A tryptophan presented by a helix marked the binding site on the target, a bacterial GIY-YIG domain-containing protein. Around it lay a second tryptophan, a methionine and leucines, bordered by charged side chains. The binder was a 71-residue minibinder. All structures and outcomes were computed, and none was measured experimentally.

Target sequence: MLMAFYVYIMANRRNGTLYIGSTDDLARRVFEHQSQVRGFTAKYGCTMLVWFERHETRESALIRERRLKEWLRSWKLMLIEESNPDWRDLGSDFLG

Starting binder: MRTKKQKDLAKDFILLVKSAVERYREGEKKGDPNWGRRFLNFAKRSYEEVKKHPEVGFTKEELKEIDEILA

Computed backbone of the complex, before any changes:
């Protein structure tokens, strides 16, 4: 059975505040962000999953997450626009 | 002397720009030029931002490479 790891971006709205993370259980992590009463995503309302990327190893996902956190904001926006130009909440498609 | 972080950022951005040009070409092939042009315009705006932030550490050679990709 193949383990999957994910790097992902949450947002509060189109061109809004972004949160970057990584996880081995994307559905659970998105639900946690939507349910949190404290922390970054609760403070800014970053409840929409707008981008994610599958990785075969935890190390690859962690490296990618670290690199994305160092990017300029416009570069992160380019990633989102490339796969999700309408800024749809991807969580409803995969978690539903 | 450039840090590993600065080298990695330049490599990452060059790949993003190449991807944007590829998406532009795909949009033209699909008959959806507005979709493809959006990516190209986004990459050009992002590149203007990079040029305003010399502390990110792009070399003249890297900037020339990006100019050529976007030409």
């Amino acid at each position: 059975m193949l383990m999957a790891f994910y790097v992902y971006i949450m947002a509060n709205r189109r061109n809004g505040t972004l949160y970057i993370g990584s996880t081995d259980d994307l559905a659970r992590r998105v639900f946690e962000h939507q349910s949190q009463v404290r922390g970054f995503t609760a403070k800014y309302g970053c409840t929409m999953l707008v981008w994610f990327e599958r990785h075969e190893t935890r190390e690859s996902a962690l490296i990618r997450e670290r690199r994305l956190k160092e990017w300029l904001r416009s570069w992160k926006l380019m990633l989102i626009e490339e796969s999700n130009p309408d800024w749809r909440d991807l969580g409803s498609d995969f978690l539903g | 002397m450039r840090t590993k972080k600065q080298k990695d950022l330049a490599k990452d951005f060059i790949l993003l720009v190449k991807s944007a040009v590829e998406r532009y070409r795909e949009g033209e092939k699909k008959g959806d030029p507005n979709w493809g042009r959006r990516f190209l315009n986004f990459a050009k705006r992002s590149y203007e931002e990079v040029k305003k932030h010399p502390e990110v550490g792009f070399t003249k050679e890297e900037l020339k490479e990006i100019d050529e990709i976007l030409a």

The starting design, the first incumbent, faced the target with two helices. Its L9, F13 and L16 lay against target W75, and its D12 reached target R67 and W71. Each mutant was made from, and compared with, the incumbent, the best design up to that point.

## Mutant 1

Of the incumbent and the mutant carrying D8→L, L16→F, G27→A and F58→Y, the incumbent was by far the better predicted binder. The mutant could not be placed reliably on the target. Binder L16 had touched target W71 and W75, and F58 had touched W75, so larger side chains may have crowded that surface.

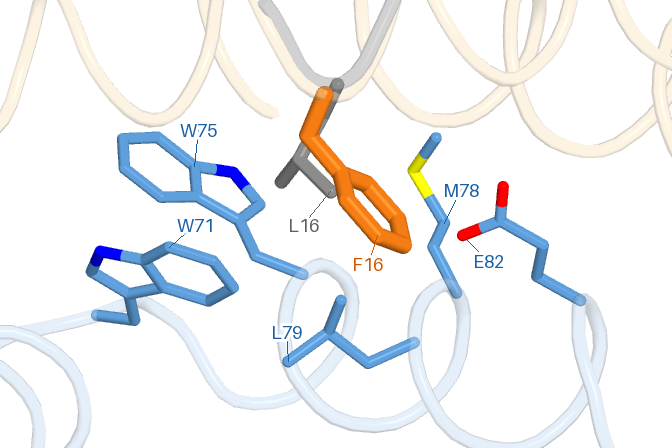
L16→F overlaid on the incumbent's pose near target W71, W75 and M78, with the old side chain gray, the new one orange and target residues blue. The close-ups each come from a single predicted structure, whose polar contacts are dashed; the description keeps to bonds found in a majority of the models.

## Mutant 2

With D8→E, D12→W, F13→M and A20→Y, predicted affinity declined steeply, and no dependable complex emerged. Binder D12 had formed a salt bridge with target R67 and a hydrogen bond to W71. Tryptophan lacks the carboxylate suited to both, though the other changes may also have contributed.

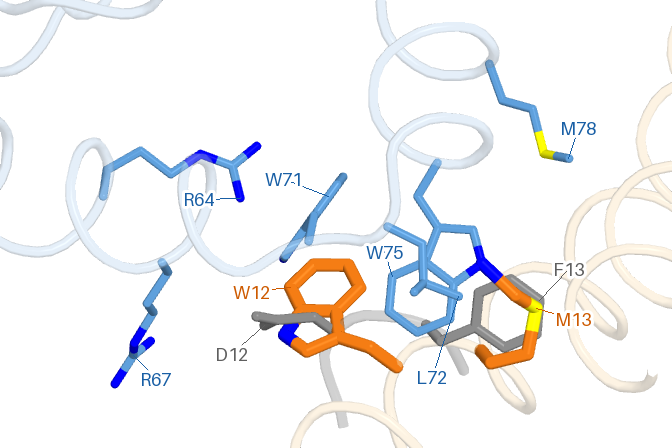
D12→W and F13→M near target R67, W71 and W75.

## Mutant 3

The combination L9→W, F42→I and E49→L was a predicted setback. Binder W9 gained a hydrogen bond to the backbone of target E70 but lost leucine's contact with W71. Binder I42 no longer reached target L77, and L49 gave up the hydrogen bond to target S74 and the contact with L72.

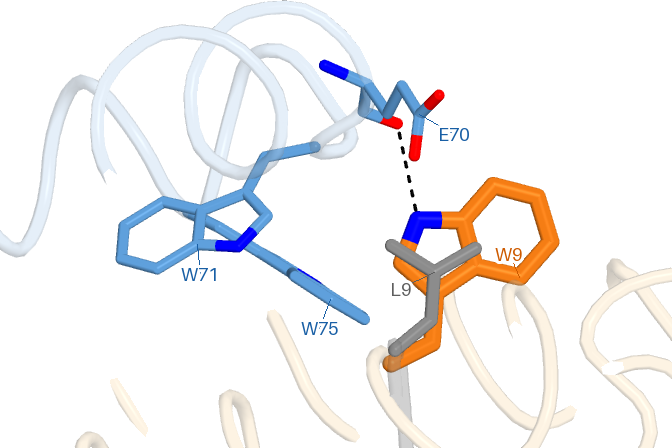
L9→W near target E70, W71 and W75.

## Mutant 4

The effect of D8→H with F39→N was favorable for predicted binding. Binder H8 still lay against target R67, while N39 only grazed E81 and E82, where phenylalanine had rested. The salt bridge from binder K5 to target E70 disappeared. A polar amide may suit the glutamates better than a ring, but the contacts did not explain the gain. The mutant became the incumbent.

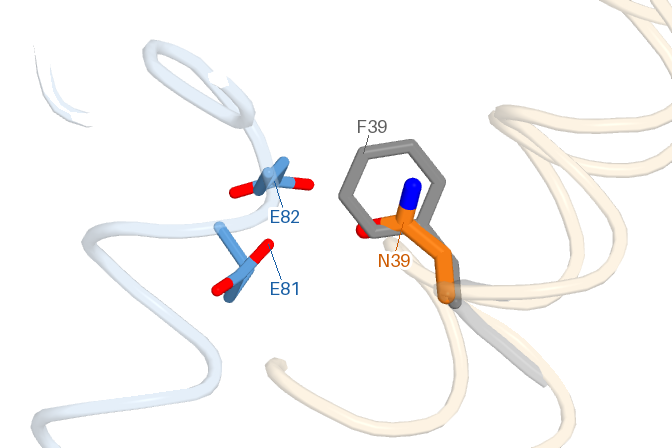
F39→N near target E81 and E82.

## Mutant 5

The set H8→D, A20→V, F42→S and V56→L was flagged as a possible affinity gain. The restored D8 formed a salt bridge with target R67. The smaller S42 kept only target M78, while binder V20 and L56 brushed target E82 and L72, respectively. Binder L16 now also reached target M78 and L79, suggesting closer seating. Binder K5 regained its salt bridge and R23 lost its own, to target E82. All four changes were carried forward, with no one of them separately credited.

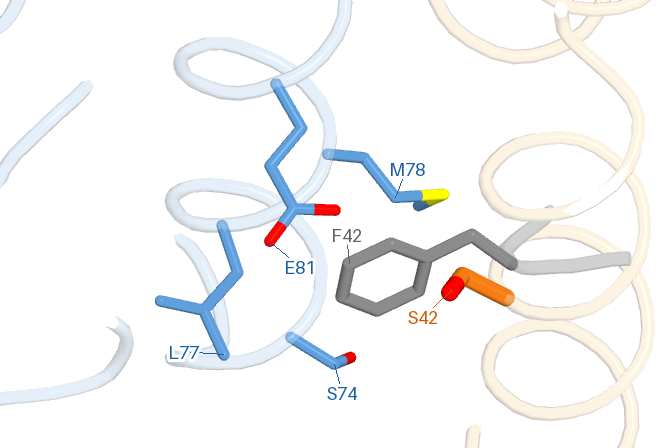
F42→S near target L77, M78 and E81.

## Mutant 6

Between the incumbent and the mutant with L9→E and L16→N, the prediction strongly preferred the incumbent. The mutant's placement was uncertain. Both leucines had covered target W71 and W75, so polar replacements probably left these rings poorly buried. A glutamate at binder position 9 would also have faced target E70.

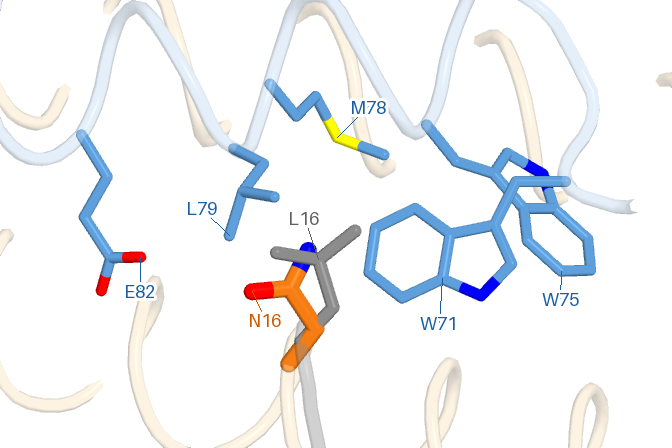
L16→N overlaid on the incumbent's pose near target W71, W75, M78 and L79.

## Mutant 7

For D8→V, K11→R and L16→F, computed affinity fell far below the incumbent's. Binder V8 touched target R67 without the salt bridge or hydrogen bond, and R11 lost lysine's faint contact there. Binder F16 retained target W71, M78 and L79 but not W75, and binder S19 lost its hydrogen bond to target E82. The rigid ring may have fitted less well than leucine.

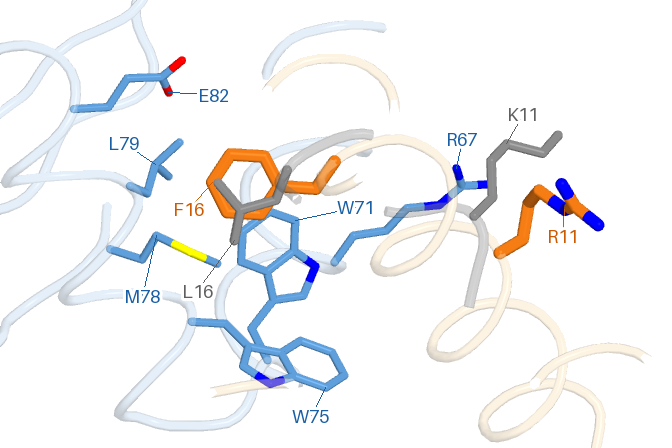
L16→F and K11→R near target R67, W71, W75 and M78.

## Mutant 8

Together, L9→N, L16→K, R38→H and N39→T were a major predicted setback, with no credible binding arrangement. Both leucines on the target's tryptophans had again become polar. The changes also removed binder N39, which in the incumbent hydrogen-bonded to the backbone of target M78. Any relief of the repulsion between binder R38 and target R14 was evidently insufficient.

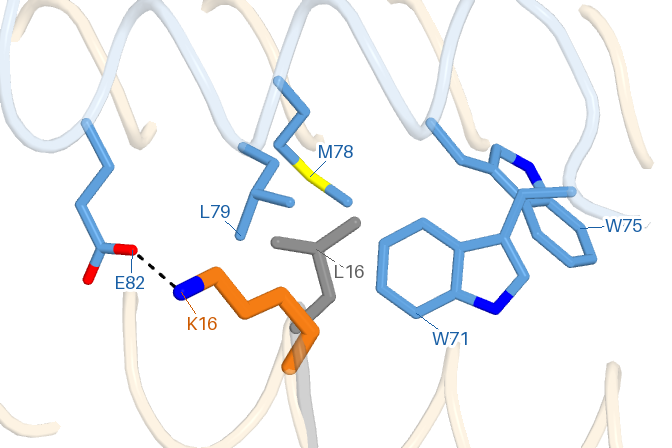
L16→K near target W71, W75, M78 and L79.

## Mutant 9

The pair D12→N and S46→N was strongly unfavorable for predicted binding, and the complex could not be modelled with confidence. Asparagine kept the shape of binder D12 but not the charge that had paired with target R67. Binder S46 had hydrogen-bonded to target S74 beside M78, where a larger residue might not fit. Either change could have been responsible.

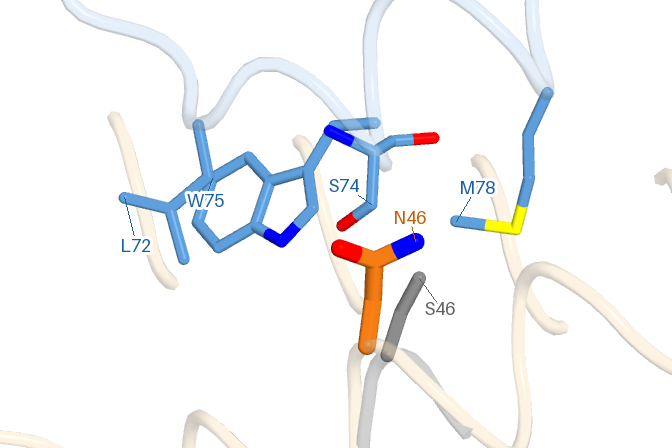
S46→N overlaid on the incumbent's pose near target S74, W75 and M78.

## Mutant 10

The flag on D8→R, D12→V, F13→Q and L56→V was a possible large loss of affinity. No reliable pose was found. Both binder aspartates paired with target R67 were gone, one replaced by a like charge, and a polar amide replaced the ring that had rested on target W75.

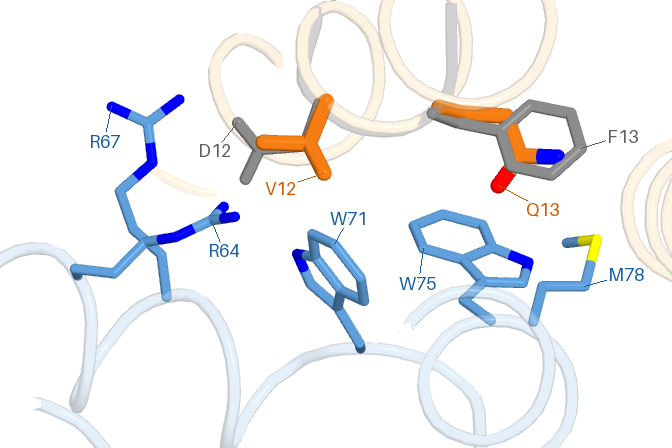
D12→V and F13→Q overlaid on the incumbent's pose near target R67, W71 and W75.

## Mutant 11

Of the mutant bearing D8→N, L16→E and A43→L and the incumbent, the latter was expected to bind much better. Binder N8 hydrogen-bonded to target R67 without a salt bridge. Binder E16 lost target W71, W75 and L79 and placed a negative charge near E82. These costs probably outweighed the fuller contact of binder L43 with target M78.

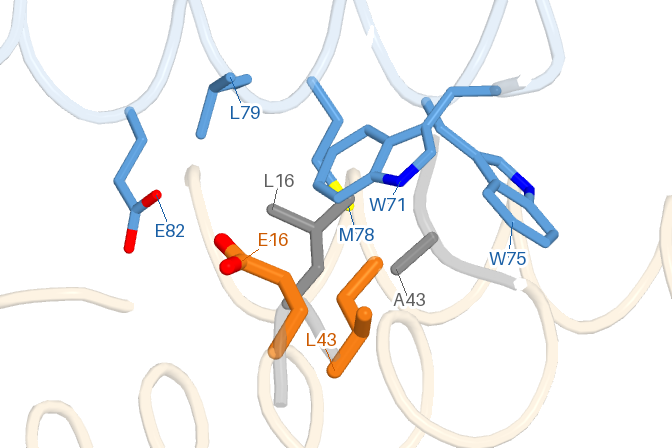
L16→E and A43→L near target W75, M78 and E82.

## Mutant 12

With L9→E, R23→Y, N39→Y and L56→D, modelled affinity dropped sharply, and the binder found no convincing position. An acid again replaced the leucine beside target E70 and the tryptophans. The tyrosines replaced residues that had hydrogen-bonded to the target backbone, binder R23 at E82 and N39 at M78.

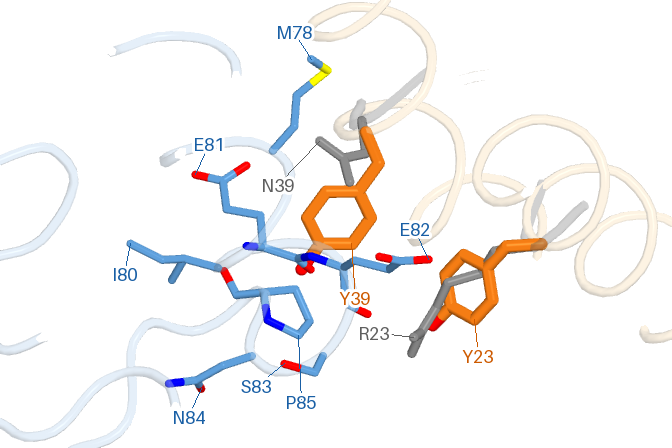
N39→Y and R23→Y overlaid on the incumbent's pose near target M78, E81 and E82.

## Mutant 13

The double change D12→K and L16→K amounted to a severe predicted setback, leaving the pose unresolved. One lysine presumably turned attraction to target R67 into repulsion, while the other brought a charge to the hydrophobic patch of target W71, W75, M78 and L79.

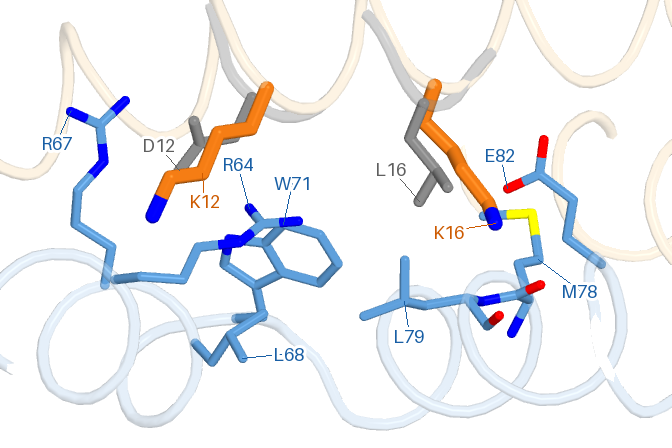
L16→K and D12→K overlaid on the incumbent's pose near target R67, W71 and M78.

## Mutant 14

The effect of R23→K, W35→K and Y47→F on computed binding was favorable. Binder K23 preserved arginine's contact with target E82 and its hydrogen bond to that backbone. Binder positions 35 and 47 made no steady target contact before or after. Binder A43 settled against target M78, while K4 came near the like-charged target R67. The contacts offered little explanation for the gain. This mutant became the incumbent.

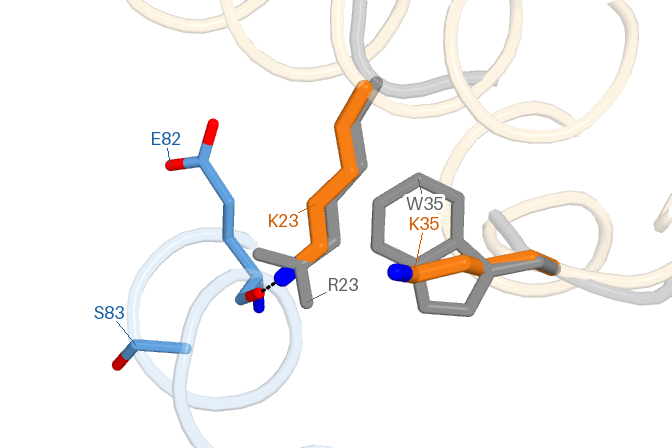
R23→K and W35→K with target E82 and S83.

## Mutant 15

The pair D8→L and L9→F was flagged as a possible affinity loss. Binder L8 touched target R67 and made a backbone hydrogen bond with it, but the salt bridge was gone. Binder F9 kept target W75 and lost E70 and W71. As with tryptophan in mutant 3, a ring here seemed unable to bridge the target's tryptophans.

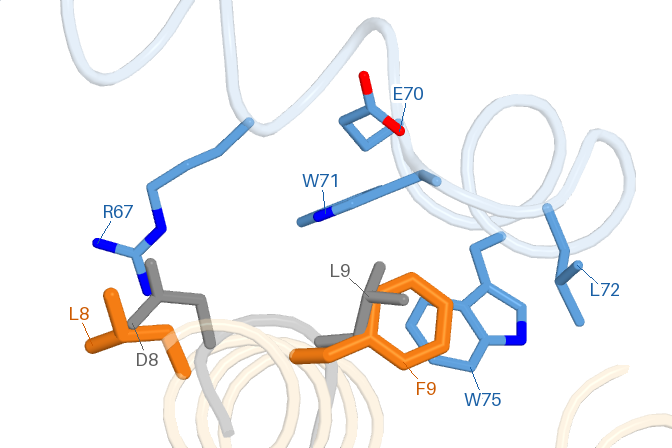
L9→F and D8→L near target R67, E70, W71 and W75.

## Mutant 16

Comparing the incumbent with the D12→R and L16→V mutant, the better predicted binder was the incumbent, by a wide margin. The mutant gave no trustworthy complex. Arginine would have opposed target R67, and valine, although hydrophobic, may have been too short to span the patch that leucine covered.

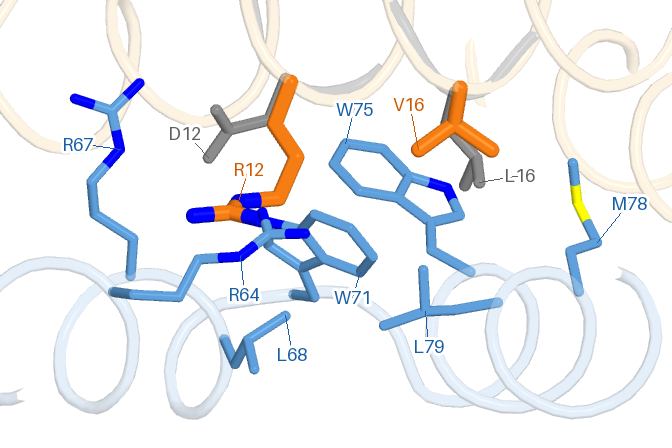
L16→V and D12→R overlaid on the incumbent's pose near target R67, W71 and W75.

## Mutant 17

With D8→E and L56→I, predicted affinity was on par with the incumbent's. The longer E8 still touched target R67 but moved its salt bridge to R66, apparently an even exchange. Binder I56 skimmed target L72 as leucine had. The incumbent was retained.

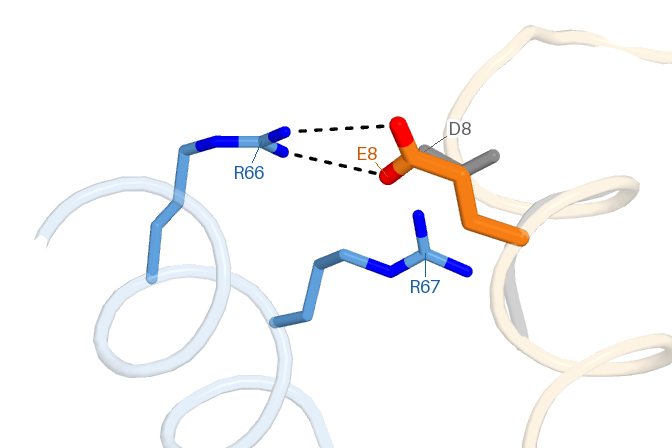
D8→E near target R66 and R67.

## Mutant 18

The set L16→F, N39→F, A43→K and F47→Y was a large predicted setback. Binder F16 again lost target W75, and F39 traded target M78 and its backbone hydrogen bond for contact with E82. Binder K43 stayed on target M78, and Y47 remained off the interface. Binder K23 gained a salt bridge to target E82, but S19 lost its hydrogen bond there and R38 its salt bridge to target E81.

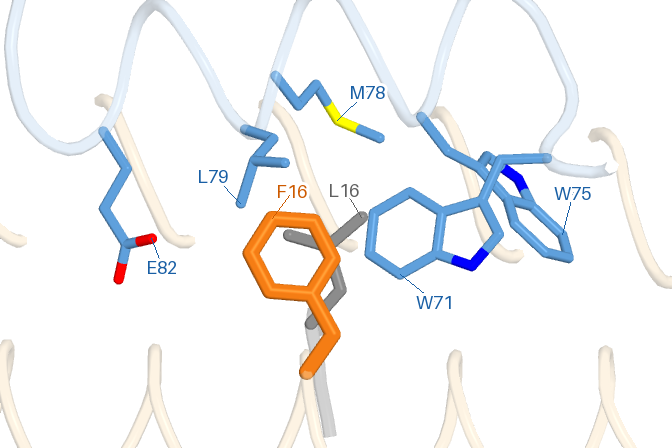
L16→F near target W71, W75, M78 and L79.

## Mutant 19

The changes L16→H and V50→A were unfavorable for predicted binding. Binder H16 hydrogen-bonded to target E82, while binder S19 ceased to, and H16 lost target W75 and L79. Binder A50 still touched W75. The new polar contact apparently did not repay the lost hydrophobic ones.

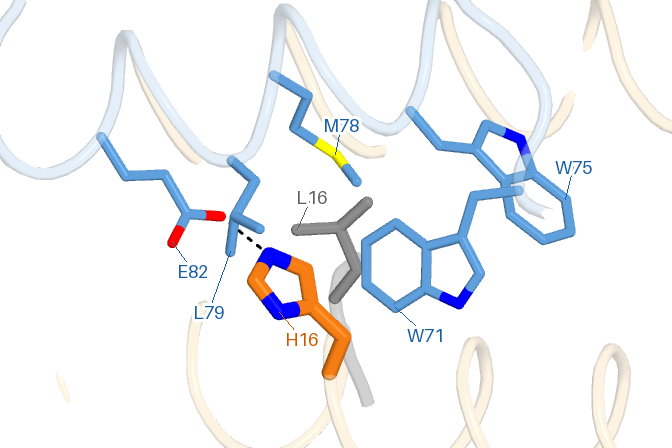
L16→H near target W75, L79 and E82.

## What the predictions favor

The best design was mutant 14, which carried A20→V, R23→K, W35→K, F39→N, F42→S, Y47→F and V56→L relative to the start. It was predicted to bind far better than the starting design, with a confidently modelled interface.

Final binder: MRTKKQKDLAKDFILLVKSVVEKYREGEKKGDPNKGRRNLNSAKRSFEEVKKHPELGFTKEELKEIDEILA

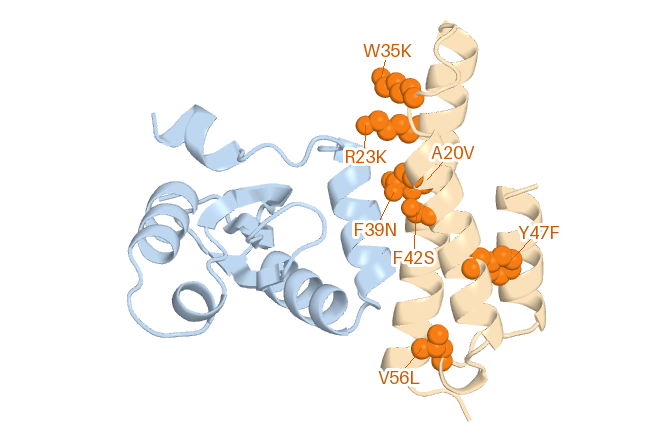
The final complex, with the target pale blue, the binder pale orange and side chains that differ from the start as orange spheres.

Every mutant combined changes, so preferences at single positions remained inferences. The predictions favored a hydrophobic core around target W75, supplied by binder L9, F13, L16, V50 and F58. Leucine appeared best at positions 9 and 16, where it touched both target tryptophans. Every mutant that replaced either leucine fared worse, whether with an aromatic, polar, charged or, at 16, shorter residue.

Target R67 and W71 called for aspartate at binder position 12, and no mutant lacking it gave a reliable pose. Position 8 was more tolerant, with an acid able to pair with target R66 or R67. At the rim, the favored design used polar side chains: binder K5 for target E70, S19 and K23 for E82, R38 for E81, N39 for the M78 backbone, and S46 and E49 for S74. Aromatic residues at binder positions 39 and 42 appeared dispensable. Above all, the predictions argued against removing the negative charge at binder position 12 or placing charge or extra bulk where the leucines met the target's tryptophans.